Designing a nanobody against a STAS domain protein

The target is a STAS domain-containing protein from Gammaproteobacteria. Its site is mostly helical, a nonpolar patch bordered by polar side chains and loops.

Target sequence: MLEIKQNGAVLQFVGELNCHTVVAHWPFKLLATMPKQAVFDLGGLLHVDTAGLAWLIQQLAKAQQLGISLKFQQMPEQLRSLANVSDVLALLPTD

Starting nanobody: QVQLQESGGGLVQPGGSLRLSCAASGTTSISYGMGWYRQAPGKERELVASIFRGGFPVYAESVEGRFTISRDNVKNTLYLQMNSLKPEDTAMYYCRDYRTQSWGQGTQVTVSS

The predicted pose of the binder on its target:
């Protein structure tokens, strides 16, 4: 189960981001309607698999094409660890 | 330290194909996180495609369905197969190793009618 709530320029992710839940957000149409400085609040993510990680990286690439400055906040330790072992931690726009 | 060398760029007509190569040396086999970036004149360097451990490849929307990223672990070489090339694909293409944050020198791709 995955819920995404918008509060202005912030999208709050709650639940699971995995190969099952990402299909409802493929493509992620909400991103194109975001302000030019947008934030993904990832603090509510309980578990992310490699499909979820690939989805996040895809949103970074899409945001750049749309001229949106996208940042990640509140990245859970589980996601940080997954990104690290996948050799993509340095790609994620934290801080 | 990893060293990256791109090759395979050139001048091609619209609709043509090119295959870019990025040979990696000076590192262990554990650097599976790599990608291709490009920079057109007057623009920022942008992600074209990424490949990483355990995940499926990620592509920029503008190249999805036309470009394919792959890696030969025996040769320690990253590839970018570019089909159906358009003038807007004209750029300097760079290989990046995510683990070491290393960049190659780039290879120029020019698509002109």
């Amino acid at each position: 189960m995955l819920e995404i709530k918008q509060n202005g320029a912030v999208l709050q992710f709650v639940g699971e981001l995995n190969c099952h839940t990402v299909v409802a957000h493929w493509p992620f149409k909400l991103l194109a309607t975001m302000p030019k400085q947008a934030v993904f609040d990832l603090g509510g993510l309980l578990h992310v698999d490699t499909a979820g990680l690939a989805w996040l990286i895809q949103q970074l690439a899409k945001a750049q094409q749309l001229g949106i400055s996208l940042k990640f906040q509140q990245m859970p330790e589980q996601l940080r660890s997954l990104a690290n072992v996948s050799d993509v931690l340095a790609l994620l726009p934290t801080d | 330290q990893v060293q990256l060398q791109e090759s395979g760029g050139g001048l091609v007509q619209p609709g043509g194909s090119l295959r870019l190569s990025c040979a990696a040396s000076g590192t262990t086999s554990i650097s599976y996180g790599m990608g291709w970036y490009r920079q057109a004149p007057g623009k920022e360097r942008e992600l074209v495609a990424s490949i990483f451990r355990g995940g499926f490849p990620v592509y920029a929307e503008s190249v999805e369905g036309r470009f394919t990223i792959s890696r030969d672990n025996v040769k320690n070489t990253l590839y970018l197969q570019m089909n159906s090339l358009k003038p807007e694909d004209t750029a300097m293409y760079y290989c990046r190793d995510y683990r070491t944050q290393s960049w190659g020198q780039g290879t120029q791709v020019t698509v002109s009618s």

Numbering is sequential along each chain. All structures and binding changes here are computed, not measured.

The target's Leu53, Ala54, Ile57, Val88 and Leu91 supply the nonpolar surface, with Gln58, Ser86 and Asp87 nearby. The nanobody meets it chiefly with CDR2 and CDR3. Each trial mutates the best design so far, the incumbent, and is compared with it.

Trial 1 makes F52L and R53L in CDR2, and predicted binding is weaker. The binder's Phe52 lies against the target's Leu53, Ala54, Ile57, Ser86 and Val88, while its Arg53 only grazes the site. The variant has no reliable pose. Leucine may cover less of the patch than the ring, but either mutation could be responsible.

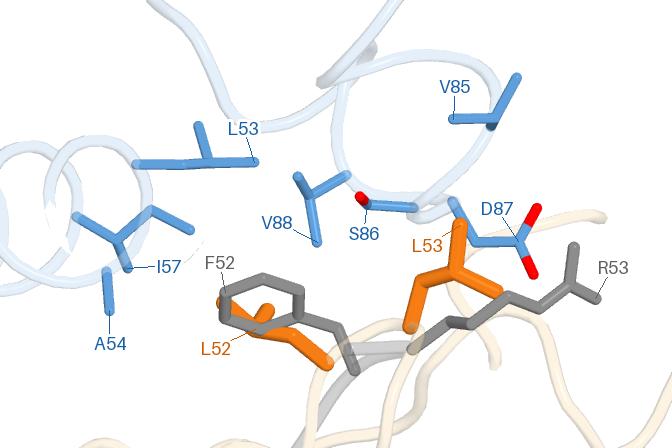
F52L and R53L on the earlier pose near target Leu53, Ile57 and Ser86, with old side chains gray, new ones orange and target residues blue. Only one of the repeated predictions is pictured each time, with dashes for its possible hydrogen bonds; the text follows the consensus of the predictions, so the two can differ.

Trial 2 pairs F52L with Y98F in CDR3 and comes out behind in the prediction. The binder's Tyr98 rests on the target's Val88 and Leu91, so two nonpolar contacts are altered at once, and no clear placement emerges.

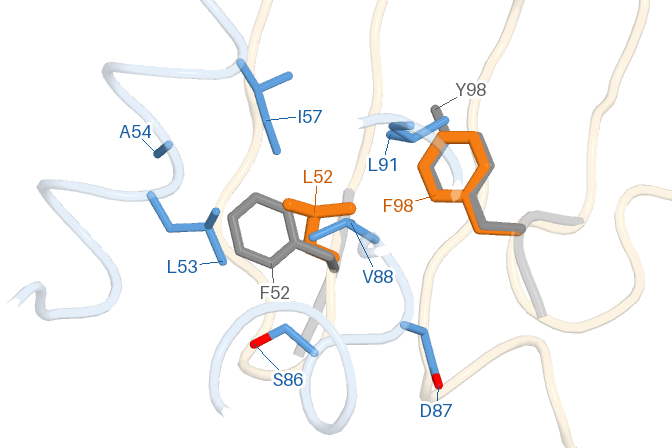
F52L and Y98F on the earlier pose, near target Ile57, Val88 and Leu91.

In trial 3, V58L in CDR2 lowers predicted affinity. The binder's Val58 sits against the target's Ala54, Ile57 and Gln58. With leucine the pose is uncertain, perhaps because the longer side chain fits poorly there.

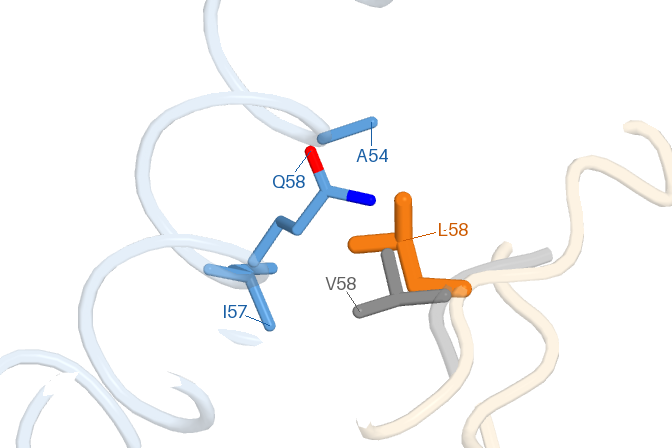
V58L on the earlier pose, beside target Ala54, Ile57 and Gln58.

Trial 4 makes Y98F alone, which is computed to be unfavorable. Only a hydroxyl is removed, yet the model cannot place the variant with confidence. The old ring's nonpolar contacts do not explain why.

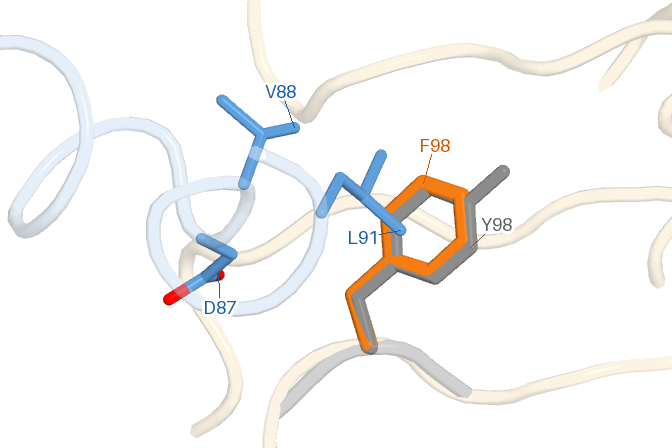
Y98F on the earlier pose, beside target Val88 and Leu91.

Trial 5, G33S in CDR1, is expected to give a weaker binder. The binder's Gly33 just brushes the target's Ser86 and Asp87. Serine adds a hydroxyl near these polar residues, but no dependable pose shows what it does.

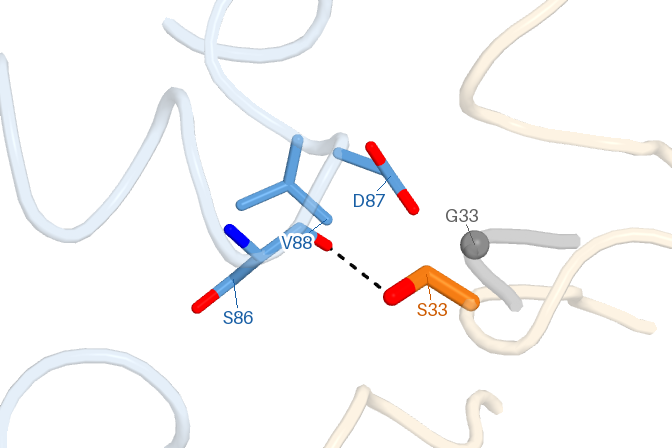
G33S beside target Ser86, Asp87 and Val88.

Trial 6 combines V58G with R99E in CDR3, and predicted affinity is lower. Glycine gives up the valine's packing, and glutamate replaces the binder's salt bridge to the target's Asp87 with a like charge. Either could account for the unsettled pose.

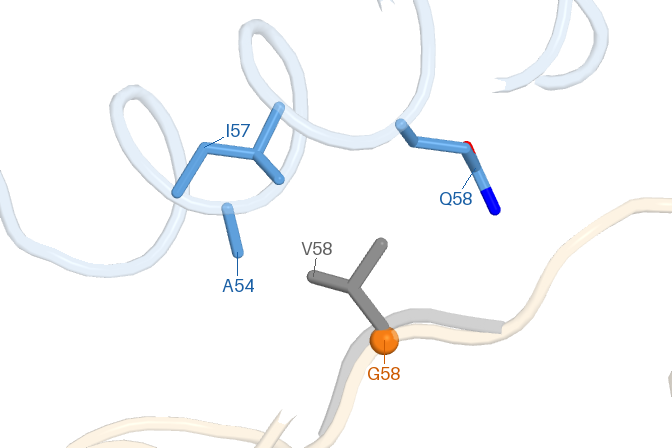
V58G on the earlier pose, beside target Ala54, Ile57 and Gln58.

With R53E and G55Q in CDR2, trial 7 gives weaker predicted binding. Both original residues lightly touch the target's Thr50, and the arginine also reaches its Val85 and Ser86. The variant's position is unresolved. Added acid near the target's Asp87, or lost glycine flexibility, might be the cost.

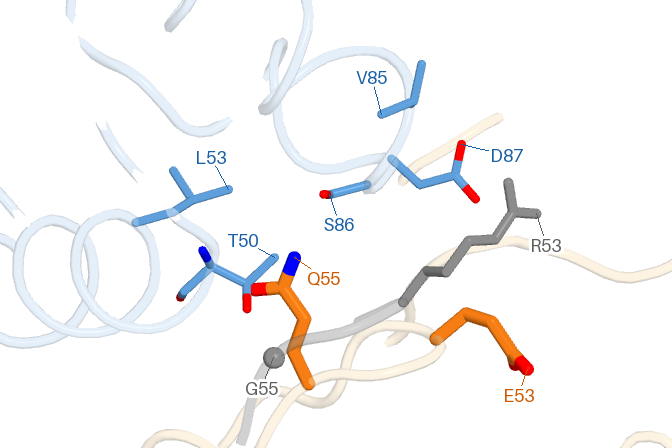
R53E and G55Q on the earlier pose, near target Thr50, Ser86 and Asp87.

Trial 8, Y32I in CDR1 with R53K, falls behind in the prediction. The binder's Tyr32 only skims the target's Asp87, and lysine preserves the arginine's charge. Such faint contacts do little to explain why no trustworthy pose is found. The starting design remains the incumbent.

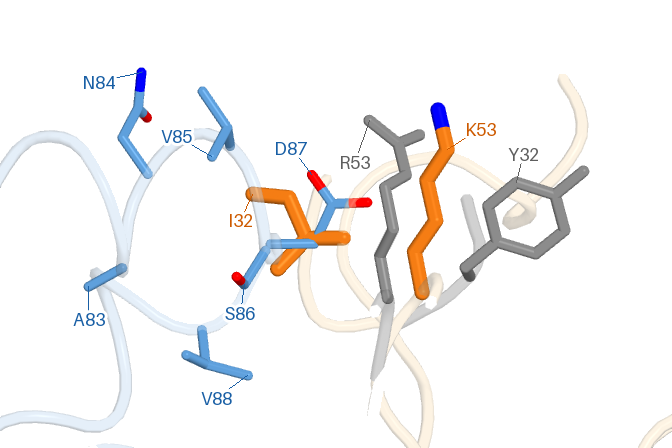
Y32I and R53K on the earlier pose, near target Val85, Ser86 and Asp87.

Trial 9 combines G33S and V58S, and predicted affinity is much higher. The binder's Ser33 now hydrogen bonds to the backbone of the target's Ser86, while its Ser58 trades the valine's packing for a light touch on the target's Ala54. The nanobody shifts, bringing framework Leu47 onto the target's Gln58 and Ala61, and framework Glu44 onto the target's Gln65. Its Phe52 loses some packing, and its Arg45 loses a backbone hydrogen bond to the target's Gln64.

Since G33S alone is unfavorable in the prediction, the smaller residue at binder position 58 may permit a pose that suits Ser33. V58S is not tested alone, however. Both mutations enter the incumbent.

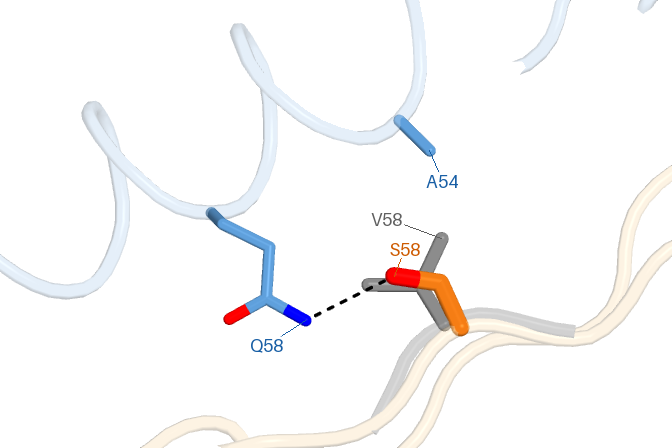
V58S beside target Ala54 and Gln58, with the old binder laid onto the new pose.

In trial 10, S50F in CDR2 makes predicted binding much stronger. The binder's Ser50 has no consistent contact, whereas phenylalanine lies against the target's Ala54, Ile57 and Gln58. These are the residues the binder's Val58 once covered, so the ring plausibly fills vacated space and buries exposed nonpolar surface.

The pose shifts again. The binder's Ser33 adds a hydrogen bond to the target's Asp87, and its Arg45 regains the bond to the target's Gln64. Some framework packing is lost, as is a hydrogen bond from the binder's Arg53 to the target's Val85 backbone. S50F is carried forward.

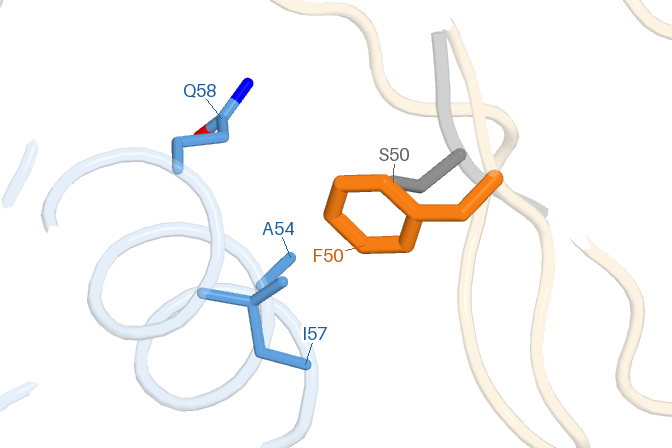
S50F beside target Ala54, Ile57 and Gln58.

Trial 11 makes F52S and Y59S in CDR2, and predicted affinity is far lower. The binder's Phe52 spans the target's surface from Thr50 to Val88, and its Tyr59 makes a backbone hydrogen bond to the target's Gln58. No firm pose remains. Losing the broad Phe52 contact is a likely cause, though it is not isolated.

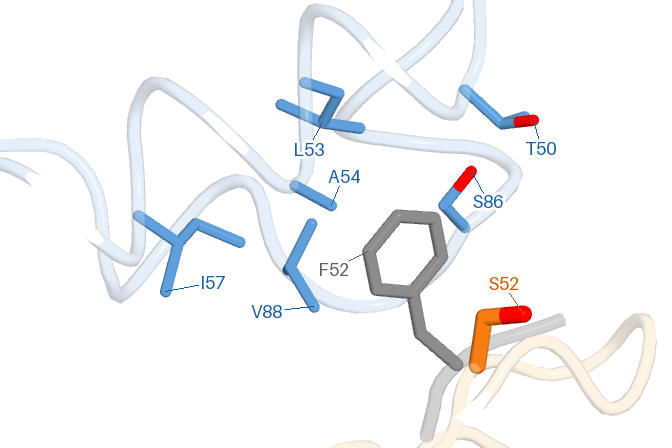
F52S on the earlier pose, near target Leu53, Ile57 and Val88.

Trial 12, S33G with Y59F, is expected to yield a much weaker binder. Glycine lacks the hydroxyl available for bonding to the target's Ser86 and Asp87, while phenylalanine could in principle keep the tyrosine's backbone bond. That points tentatively to the lost serine, but the pose is too uncertain to tell.

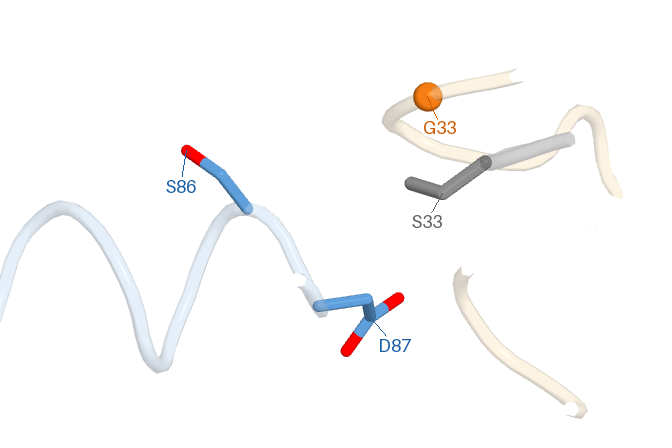
S33G beside target Ser86 and Asp87.

Y98E, in trial 13, is computed to be strongly unfavorable. The binder's Tyr98 lies on the target's Asp87, Val88 and Leu91, and its replacement leaves no convincing pose. Glutamate probably suits neither the acid nor the nonpolar pair.

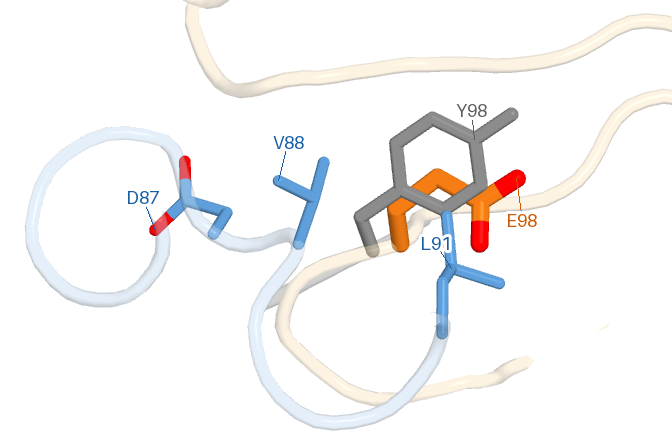
Y98E beside target Asp87, Val88 and Leu91.

Trial 14 introduces S33N and, in CDR2, G54A, and comes out far behind in the prediction. The binder's Ser33 bonds to the target's Ser86 and Asp87, and its Gly54 makes a backbone hydrogen bond to the target's Thr50. Both replacements add bulk and may disturb those bonds, though the variant cannot be placed securely.

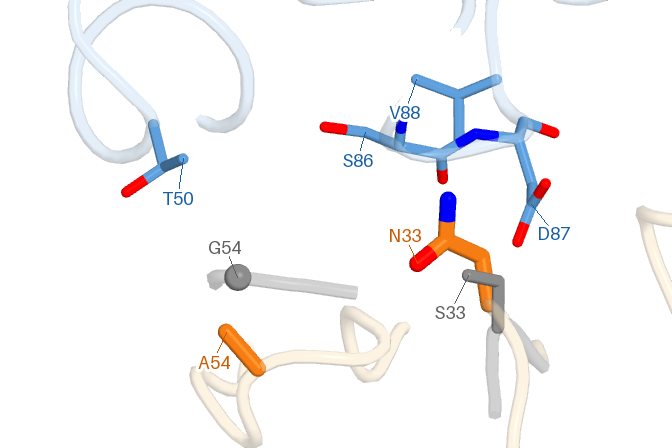
S33N and G54A on the earlier pose, near target Thr50, Ser86 and Asp87.

For S33Y in trial 15, predicted binding is much weaker, again without a credible pose. Tyrosine keeps a hydroxyl but holds it beyond a large ring, probably too far out to reproduce the serine's bonds to the target's Ser86 and Asp87.

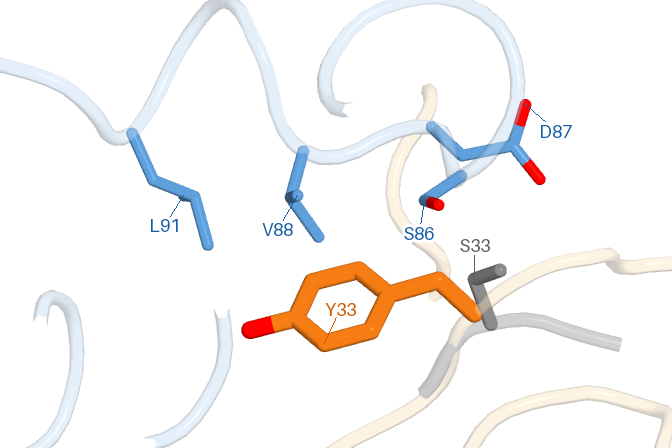
S33Y on the earlier pose, near target Ser86, Asp87 and Val88.

Trial 16 pairs G54S with Y98F, and predicted affinity is higher. The binder's Ser54 loses the glycine's bond to the target's Thr50 and makes no lasting contact, while its Phe98 keeps the tyrosine's contacts. The target's Asp87 gains packing from the binder's Tyr32, a backbone hydrogen bond from its Ser33 and a salt bridge from its Arg53. The binder's Glu61 loses a salt bridge to the target's Lys62, and its Glu64 no longer packs against the target's Trp26.

The added contacts around Asp87 may explain the gain, but neither mutation can take the credit alone. Y98F by itself is computed to be unfavorable in the starting design, so its partner or the altered background may matter. Both are kept.

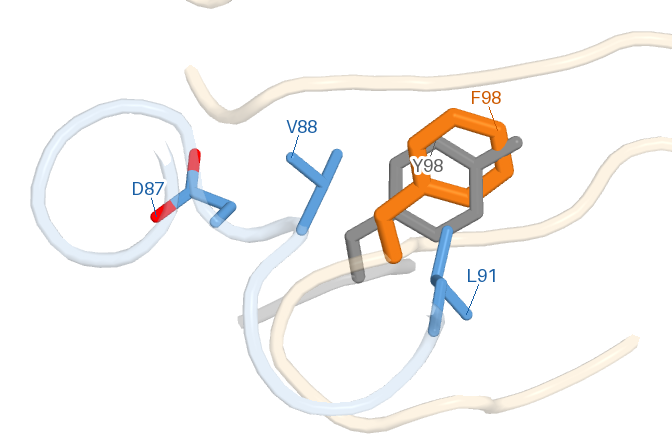
Y98F beside target Asp87, Val88 and Leu91.

The best design overall carries G33S, S50F, G54S, V58S and Y98F. Its modelled interface is confident, and it is expected to bind much more strongly than the start.

Final nanobody: QVQLQESGGGLVQPGGSLRLSCAASGTTSISYSMGWYRQAPGKERELVAFIFRSGFPSYAESVEGRFTISRDNVKNTLYLQMNSLKPEDTAMYYCRDFRTQSWGQGTQVTVSS

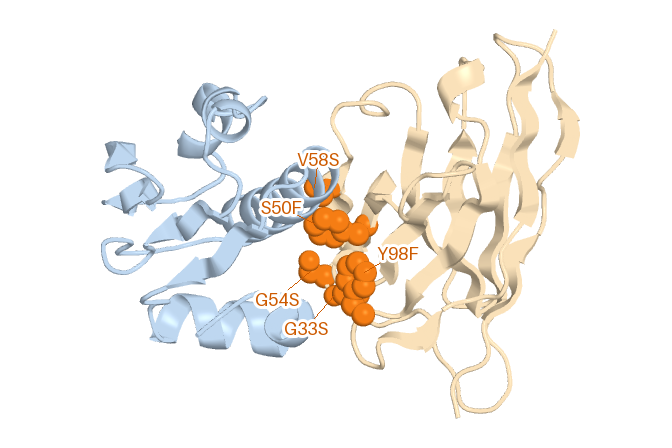
The final complex, with the target pale blue, the binder pale orange and side chains that differ from the start as orange spheres.

For this target, the predictions favor aromatic rings at binder positions 50 and 52 over the helix bearing the target's Ala54 and Ile57, and another at binder position 98 against the target's Val88 and Leu91. They favor serine at binder position 33, bonding to the target's Ser86 and Asp87, in company with serine at binder position 58, which ends up hydrogen bonded to the target's Gln58. The binder's Arg53 and Arg99 supply positive charge beside the target's Asp87.

They disfavor a bulky residue at binder position 33 and acid at 98. With less certainty, since these mutations come in pairs, they also disfavor shrinking the binder's Phe52 or reversing the charge of its Arg53 or Arg99.